The binder covers a mostly hydrophobic patch of its target, where a strand and the loops around it offer aromatic rings, prolines and exposed backbone, with charged residues around the rim. That target is a glycoside hydrolase family 13 N-terminal domain-containing protein from a Gammaproteobacteria bacterium. Nothing here is measured: every structure and outcome is a computer prediction.

Target: MNNWESREGSPQPLGVNFIAAEQAWNFALYSKHAASVTLHLFHPDETQRPFYSYHFRPLLNKSGRIWYCRLAGDMVDGARYYAYQIDGPHDLQAGHRFDAQKWLLDPYCRAVYFPFSFSRRASIGPGSNAGKAPLGIIFCSTGSGGKLDASH

Starting design: QPGEEIELDPLDLFSPKEKETIKKALKTGNYEKAFQVILEVLGSQKIATVIFDMILAREGLIEL

Computed backbone of the complex, before any changes:
Amino acid sequence: MNNWESREGSPQPLGVNFIAAEQAWNFALYSKHAASVTLHLFHPDETQRPFYSYHFRPLLNKSGRIWYCRLAGDMVDGARYYAYQIDGPHDLQAGHRFDAQKWLLDPYCRAVYFPFSFSRRASIGPGSNAGKAPLGIIFCSTGSGGKLDASH
Amino acid sequence: QPGEEIELDPLDLFSPKEKETIKKALKTGNYEKAFQVILEVLGSQKIATVIFDMILAREGLIEL
Repeated sequence: MNNWESREGSPQPLGVNFIAAEQAWNFALYSKHAASVTLHLFHPDETQRPFYSYHFRPLLNKSGRIWYCRLAGDMVDGARYYAYQIDGPHDLQAGHRFDAQKWLLDPYCRAVYFPFSFSRRASIGPGSNAGKAPLGIIFCSTGSGGKLDASH
Repeated sequence: QPGEEIELDPLDLFSPKEKETIKKALKTGNYEKAFQVILEVLGSQKIATVIFDMILAREGLIEL
């Protein structure tokens, strides 16, 4: 039996979204110049190390500039946070500079976890910011944890 | 202190008028104005910096 559902996904909407009909989560990320993309998933009690990493494959998980994947609910079970690592061209003249050691926040996430060891300096300077970076939060439908949006 | 979770979706944090002000500032290259509006709404430099970077990325003004 092929488990192709975990390899398919949609390039839209961007961000992380639960697809109830498939009992699966869709992750979609826009990057103009990325050559490789890795998604990391984290348990809430271990934010220094991902428990699962999905390595996007351009032939399966890319449409134009959008990288995407669909993970079955049991693959995401227990996951609370996520981040990306991305590599691409190192063209210093054009100011394009990927750092594959960085954990990157999904710009389309709806909620963010700031670890206790959060360090903006680690994100700006060279080298790894693992364990010190803000992480996206994987939500089902309503937020849990802290809220800033009183309108909802 | 343990870490903290904050709902920070830019689409949900700002009024329509605030969103319009931010977008207009970015279109005219006035990034300082856009950041100040975000900071005034959120009240935290740490959070405002993250939201500002998210908005820039969503608008295609920086590369992820």

This 64-residue minibinder pairs its first strand with the target's backbone around Val112 and Phe114. Its third helix runs from the target's Arg120 to Pro107, and its tail reaches Leu29 and His33. Each variant makes substitutions in the baseline, the best design so far.

Does the binder attach better after G3W/I6W/D12W?

Prediction: No, far less well. The model finds no reliable way to seat it. The binder's Ile6 normally rests on the target's Phe114, while Gly3 and Asp12 make little or no contact. Tryptophan may crowd the paired strand, though any of the substitutions could be responsible.

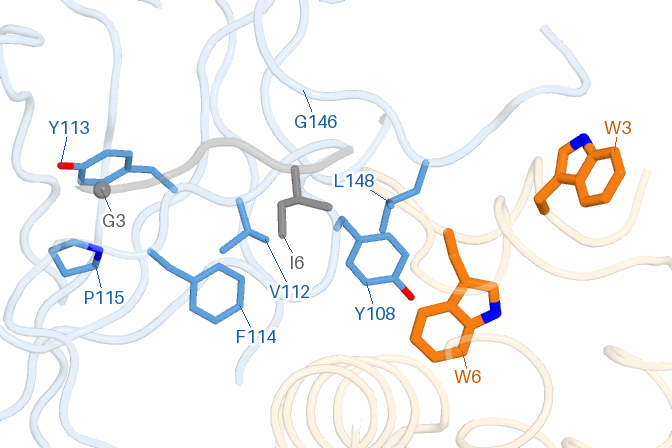
G3W and I6W overlaid on the earlier pose near the target's Val112 and Phe114, with old side chains gray, new ones orange and target residues blue. Throughout, dashed lines are the polar contacts of just the one model drawn; the text counts only contacts that most of the models share.

Should we expect D12N/E63Y to leave binding intact, or change it?

Prediction: Change it, for the worse. The binder's Glu63 lies against the target's Lys32, His33 and Phe98 and hydrogen bonds to the His33 backbone. Tyrosine only grazes His96 and Phe98, so losing that polar anchor is the likely cost. Position 12 hardly engages the target either way.

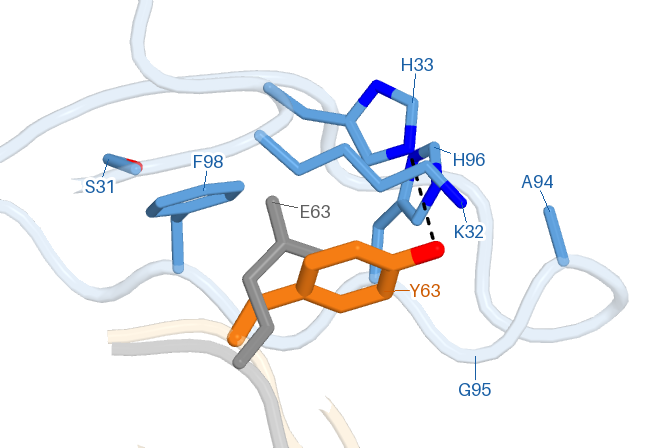
E63Y beside the target's Lys32, His33, His96 and Phe98.

Does R58V/E63A push affinity up or down?

Prediction: Sharply down, with no dependable complex. The binder's Arg58 hydrogen bonds to the backbone of the target's Pro107 and leans on Tyr108. Neither valine nor alanine has a side chain that can hydrogen bond, so both this anchor and the one at 63 presumably go.

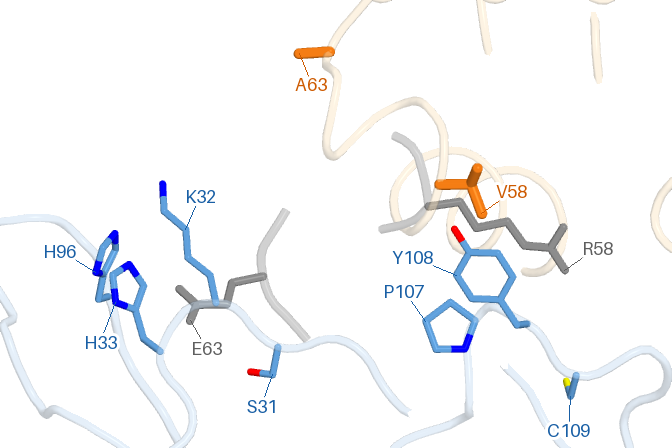
R58V and E63A overlaid on the earlier pose, near the target's Pro107, Tyr108 and His33.

How would a binder carrying L13M/M54F/E63L fare against the baseline?

Prediction: Likely far worse, and its placement is uncertain. The binder's Leu13 has no lasting target contact, but Met54 nestles against the target's Leu105 and Pro107. A rigid ring there, together with a nonpolar residue at 63, may disturb both helix and tail.

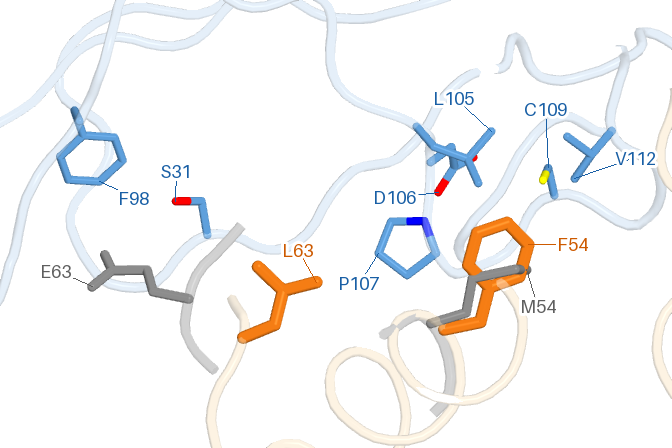
M54F and E63L overlaid on the earlier pose, near the target's Leu105, Pro107 and Phe98.

Does E4I/V50M give a better hold on the target?

Prediction: No, a much poorer one, without a clear binding mode. Both positions meet the target's Phe114 in the baseline, Glu4 by backbone hydrogen bonding and Val50 by packing. Methionine may be too long for that spot, while the contacts suggest no obvious objection to Ile4.

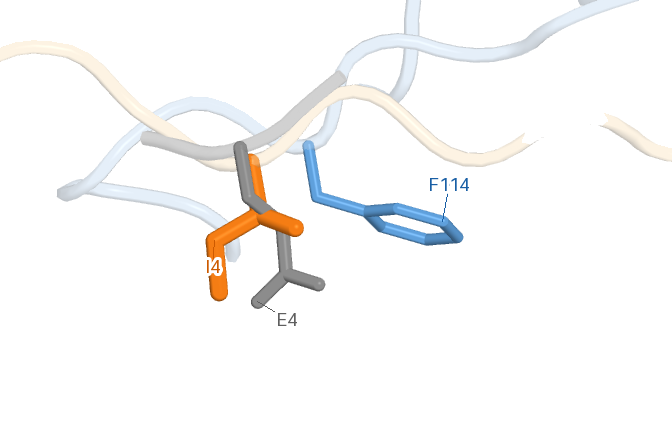
E4I next to the target's Phe114.

Will binding stay the same with E5D/L8F/R58E, or shift?

Prediction: Shift, greatly for the worse, leaving no trustworthy arrangement. The binder's Glu5 forms a salt bridge with the target's Arg80 and hydrogen bonds to Tyr81, and aspartate may fall short of them. The variant also enlarges Leu8, which sits on the target's Val112 and Phe114, and reverses the charge at 58.

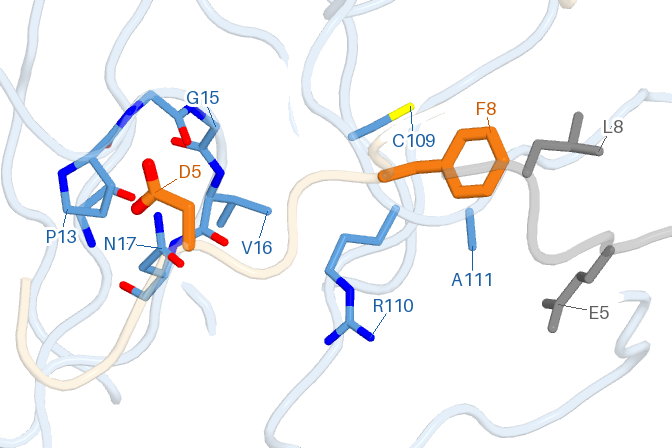
E5D and L8F overlaid on the earlier pose, with the target's Leu14, Val16 and Arg110.

Which way does I6W/K46Y/T49V move affinity?

Prediction: Far down, and the model cannot settle on a placement. The binder's Ile6 and Lys46 both touch the target's Phe114, so large rings at both may overfill the space. Valine also removes the hydroxyl of Thr49, beside the target's Arg120.

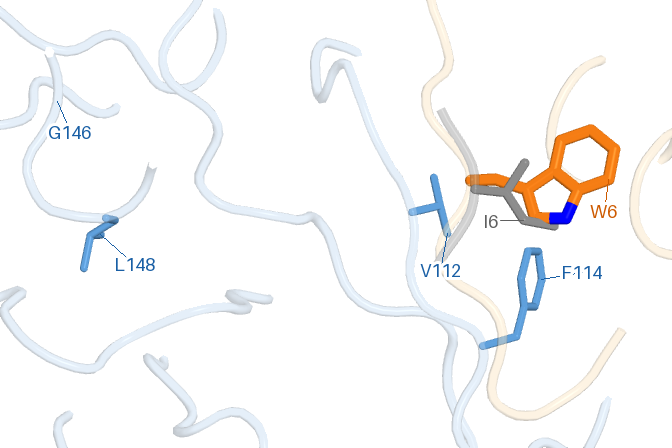
I6W near the target's Val112, Phe114 and Leu148.

With I6M/E7I/M54F, how does the binder compare with the baseline?

Prediction: Likely much worse, with no convincing fit. The binder's Glu7 only skims the target around Arg110, whereas Ile6 and Met54 make hydrophobic contacts. The new residues at 6 and 54 are hydrophobic too, so shape may matter as much as greasiness.

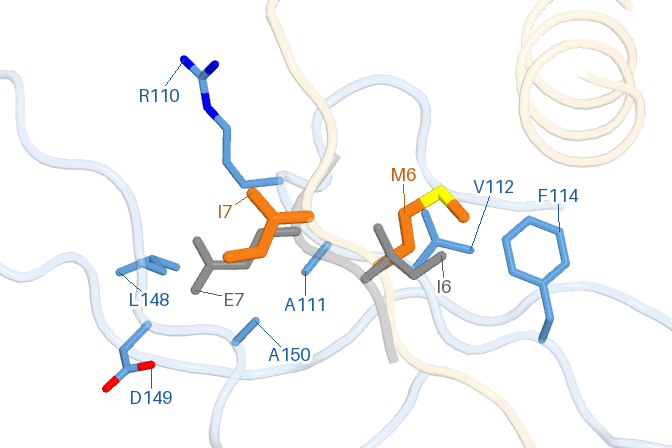
I6M and E7I alongside the target's Arg110, Val112 and Phe114.

Is attachment any better after E5F/E7Q/R58F?

Prediction: No, it is far weaker, and the docking is unresolved. Phenylalanine can reproduce neither Glu5's salt bridge to the target's Arg80 nor Arg58's hydrogen bond to its Pro107. Those losses seem likelier causes than the mild change at the peripheral position 7.

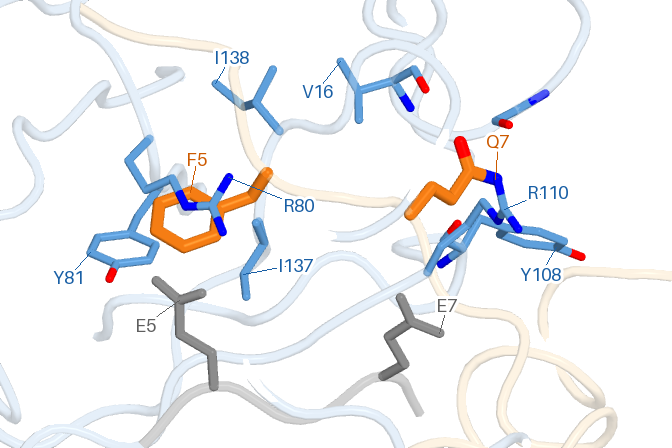
E5F and E7Q overlaid on the earlier pose, with the target's Arg80, Tyr81 and Arg110.

Does Q1L/G3F/K46Y preserve binding or alter it?

Prediction: Alter it, much for the worse, with no stable position emerging. The binder's Gln1 touches the target's Phe116, Gly3 brushes past it, and Lys46 lies along Phe114 and Phe118. More hydrophobic bulk beside these rings looks sensible, but there may be no room.

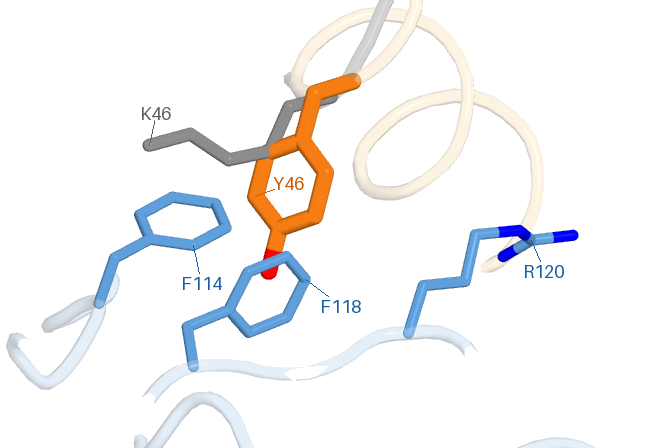
K46Y overlaid on the earlier pose, by the target's Phe114, Phe118 and Arg120.

Does affinity rise or fall with T49S/E63D?

Prediction: It rises. The binder's Ser49 keeps threonine's contact with the target's Arg120. Asp63 retains the hydrogen bond to the target's His33 backbone and adds bonds to Ser31 and the Lys32 backbone. The shorter acid seems to fit this loop more closely, though serine may contribute too. This variant becomes the baseline.

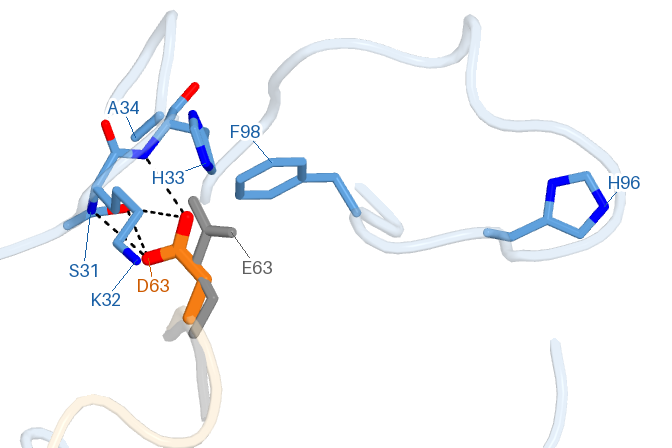
E63D against the target's Ser31, Lys32, His33 and Phe98.

Where would E7R/D63E/L64R stand relative to the baseline?

Prediction: Likely below it. Glu63 keeps the loop hydrogen bonds here, and position 7 stays peripheral. The clearer change is at the binder's tip, where Leu64 packs against the target's Leu29, Ile86 and Pro107 but arginine reaches only Leu104. A charge probably suits this hydrophobic pocket poorly.

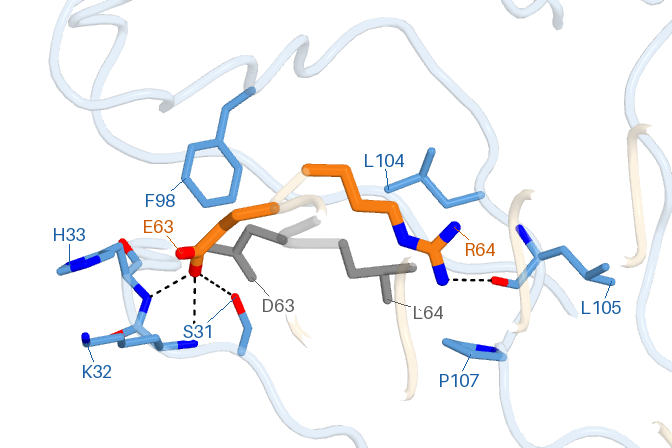
D63E and L64R near the target's Ser31, His33, Leu104 and Pro107.

Does the binder grip better after E4V/R58Q?

Prediction: No, far less well, and no credible complex forms. Glutamine can donate hydrogen bonds but may lack arginine's reach to the target's Pro107 and Tyr108. Valine could be at fault instead, since the other variant with a branched hydrophobic residue at 4 also fares badly.

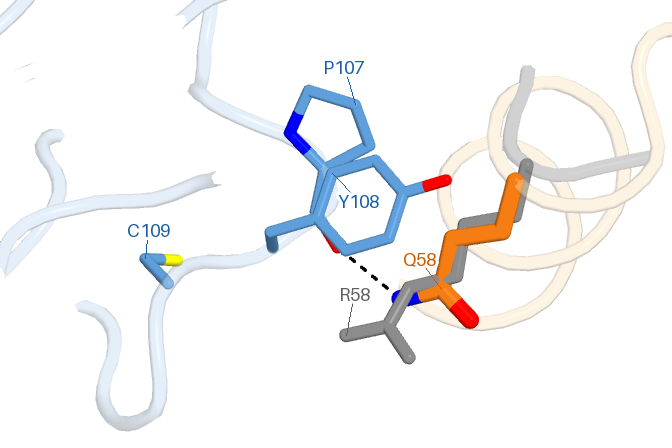
R58Q beside the target's Pro107, Tyr108 and Cys109.

Should I6V/L8V/L64I leave binding as it is, or change it?

Prediction: Change it, for the better. The binder's Val6 preserves the strand pairing and the contact with the target's Phe114. Val8 gives up Phe114 but now packs along the target from Cys109 to Val112, while Ile64 adds Leu104 to its neighbours and Met54 gains Cys109. Compact, branched side chains may let the surfaces settle together, though the credit cannot be divided. All these substitutions join the baseline.

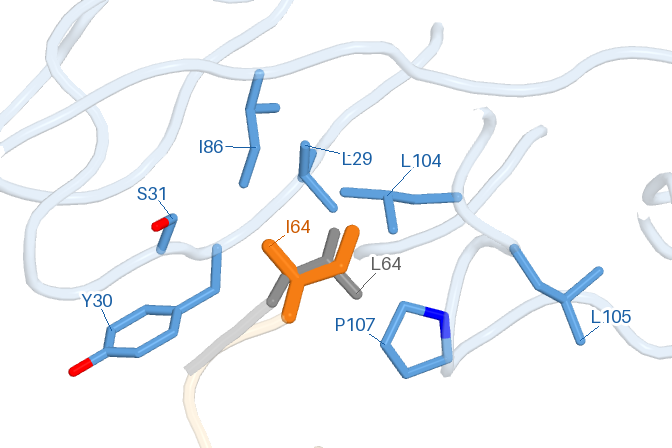
L64I among the target's Leu29, Ile86, Leu104 and Pro107.

Does V6I/M54F send affinity up or down?

Prediction: Down. Ile6 makes the same contacts as valine, and Phe54 even adds the target's Asp106 and Val112. Along the binder's helix, however, Ile47 leaves the target's Phe114, Ser49 leaves Arg120, and Asp53 loses the salt bridge it makes to Arg120 in the baseline. The ring may win local packing by displacing the helix.

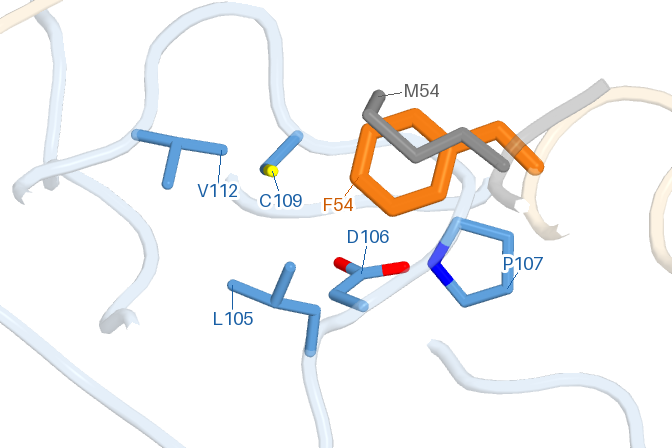
M54F with the target's Leu105, Pro107, Cys109 and Val112.

How would V6I/K46E do against the baseline?

Prediction: Likely worse. Unlike lysine, the binder's Glu46 hydrogen bonds to the target's Arg120 backbone, but it no longer touches Phe114. Contacts also rearrange around the binder's strand, where Asp9 loses its backbone bond to the target's Arg110. The new bonds apparently do not make up for this, and Ile6 may share the blame.

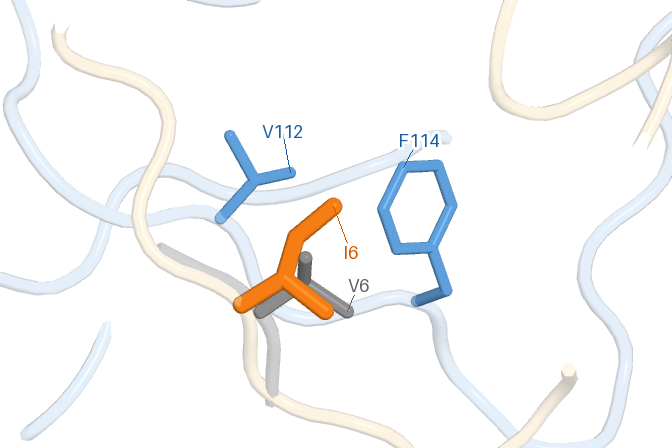
V6I against the target's Val112 and Phe114.

Does K46R/D53L help the binder attach?

Prediction: No, it attaches less well. The binder's Arg46 lies on the target's Phe114 and Phe118 just as lysine does. Leu53, though, trades the salt bridge to the target's Arg120 for no lasting contact, and Ser49 slips off that arginine too. The missing acid is the likelier explanation.

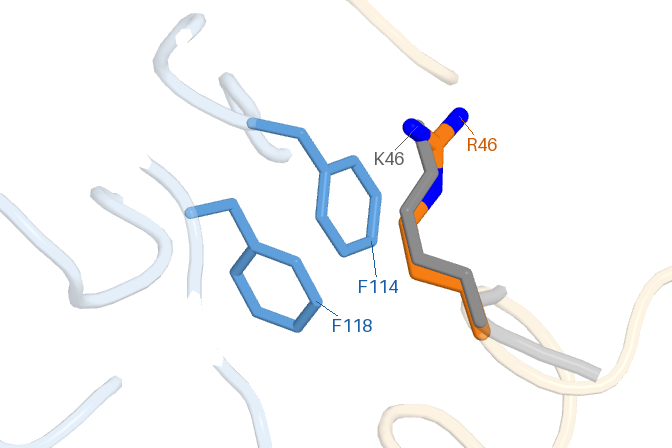
K46R beside the target's Phe114 and Phe118.

The best design overall carries I6V/L8V/T49S/E63D/L64I. It is predicted to bind far better than the start, with a confidently modelled interface.

Final design: QPGEEVEVDPLDLFSPKEKETIKKALKTGNYEKAFQVILEVLGSQKIASVIFDMILAREGLIDI

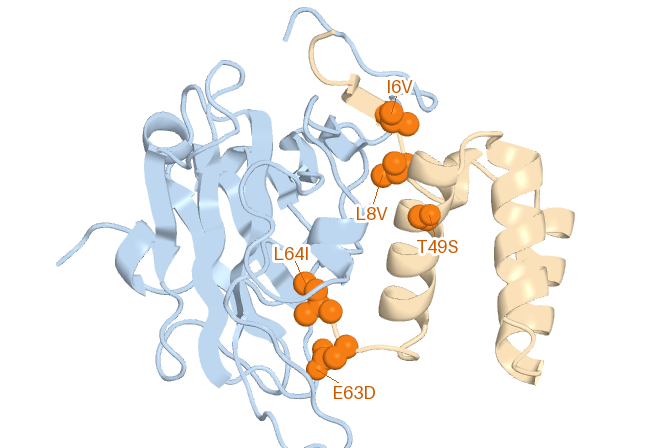
The final complex, with the target pale blue, the binder pale orange and side chains that differ from the start as orange spheres.

The predictions favor a binder that pairs its backbone with the target from Arg110 to Phe114 and packs closely with modest hydrophobic side chains. That means valine at binder positions 6, 8 and 50, flexible methionine at 54, and isoleucine at 64 in the pocket lined by the target's Leu29 and Ile86. Lysine at 46 lies along the target's Phe114 and Phe118, and serine at 49 sits by its Arg120.

Around that core, the favored polar anchors on the binder are Glu5 for the target's Arg80 and Tyr81, Asp53 for Arg120, Arg58 for the Pro107 backbone, and Asp63 for the loop from Ser31 to His33.

The predictions argue against adding aromatic bulk at 6, 8, 46 or 54, placing a charge at 64, or trading those anchors for nonpolar residues. Since every variant changes several positions at once, these preferences are firmer as a pattern than for any single residue.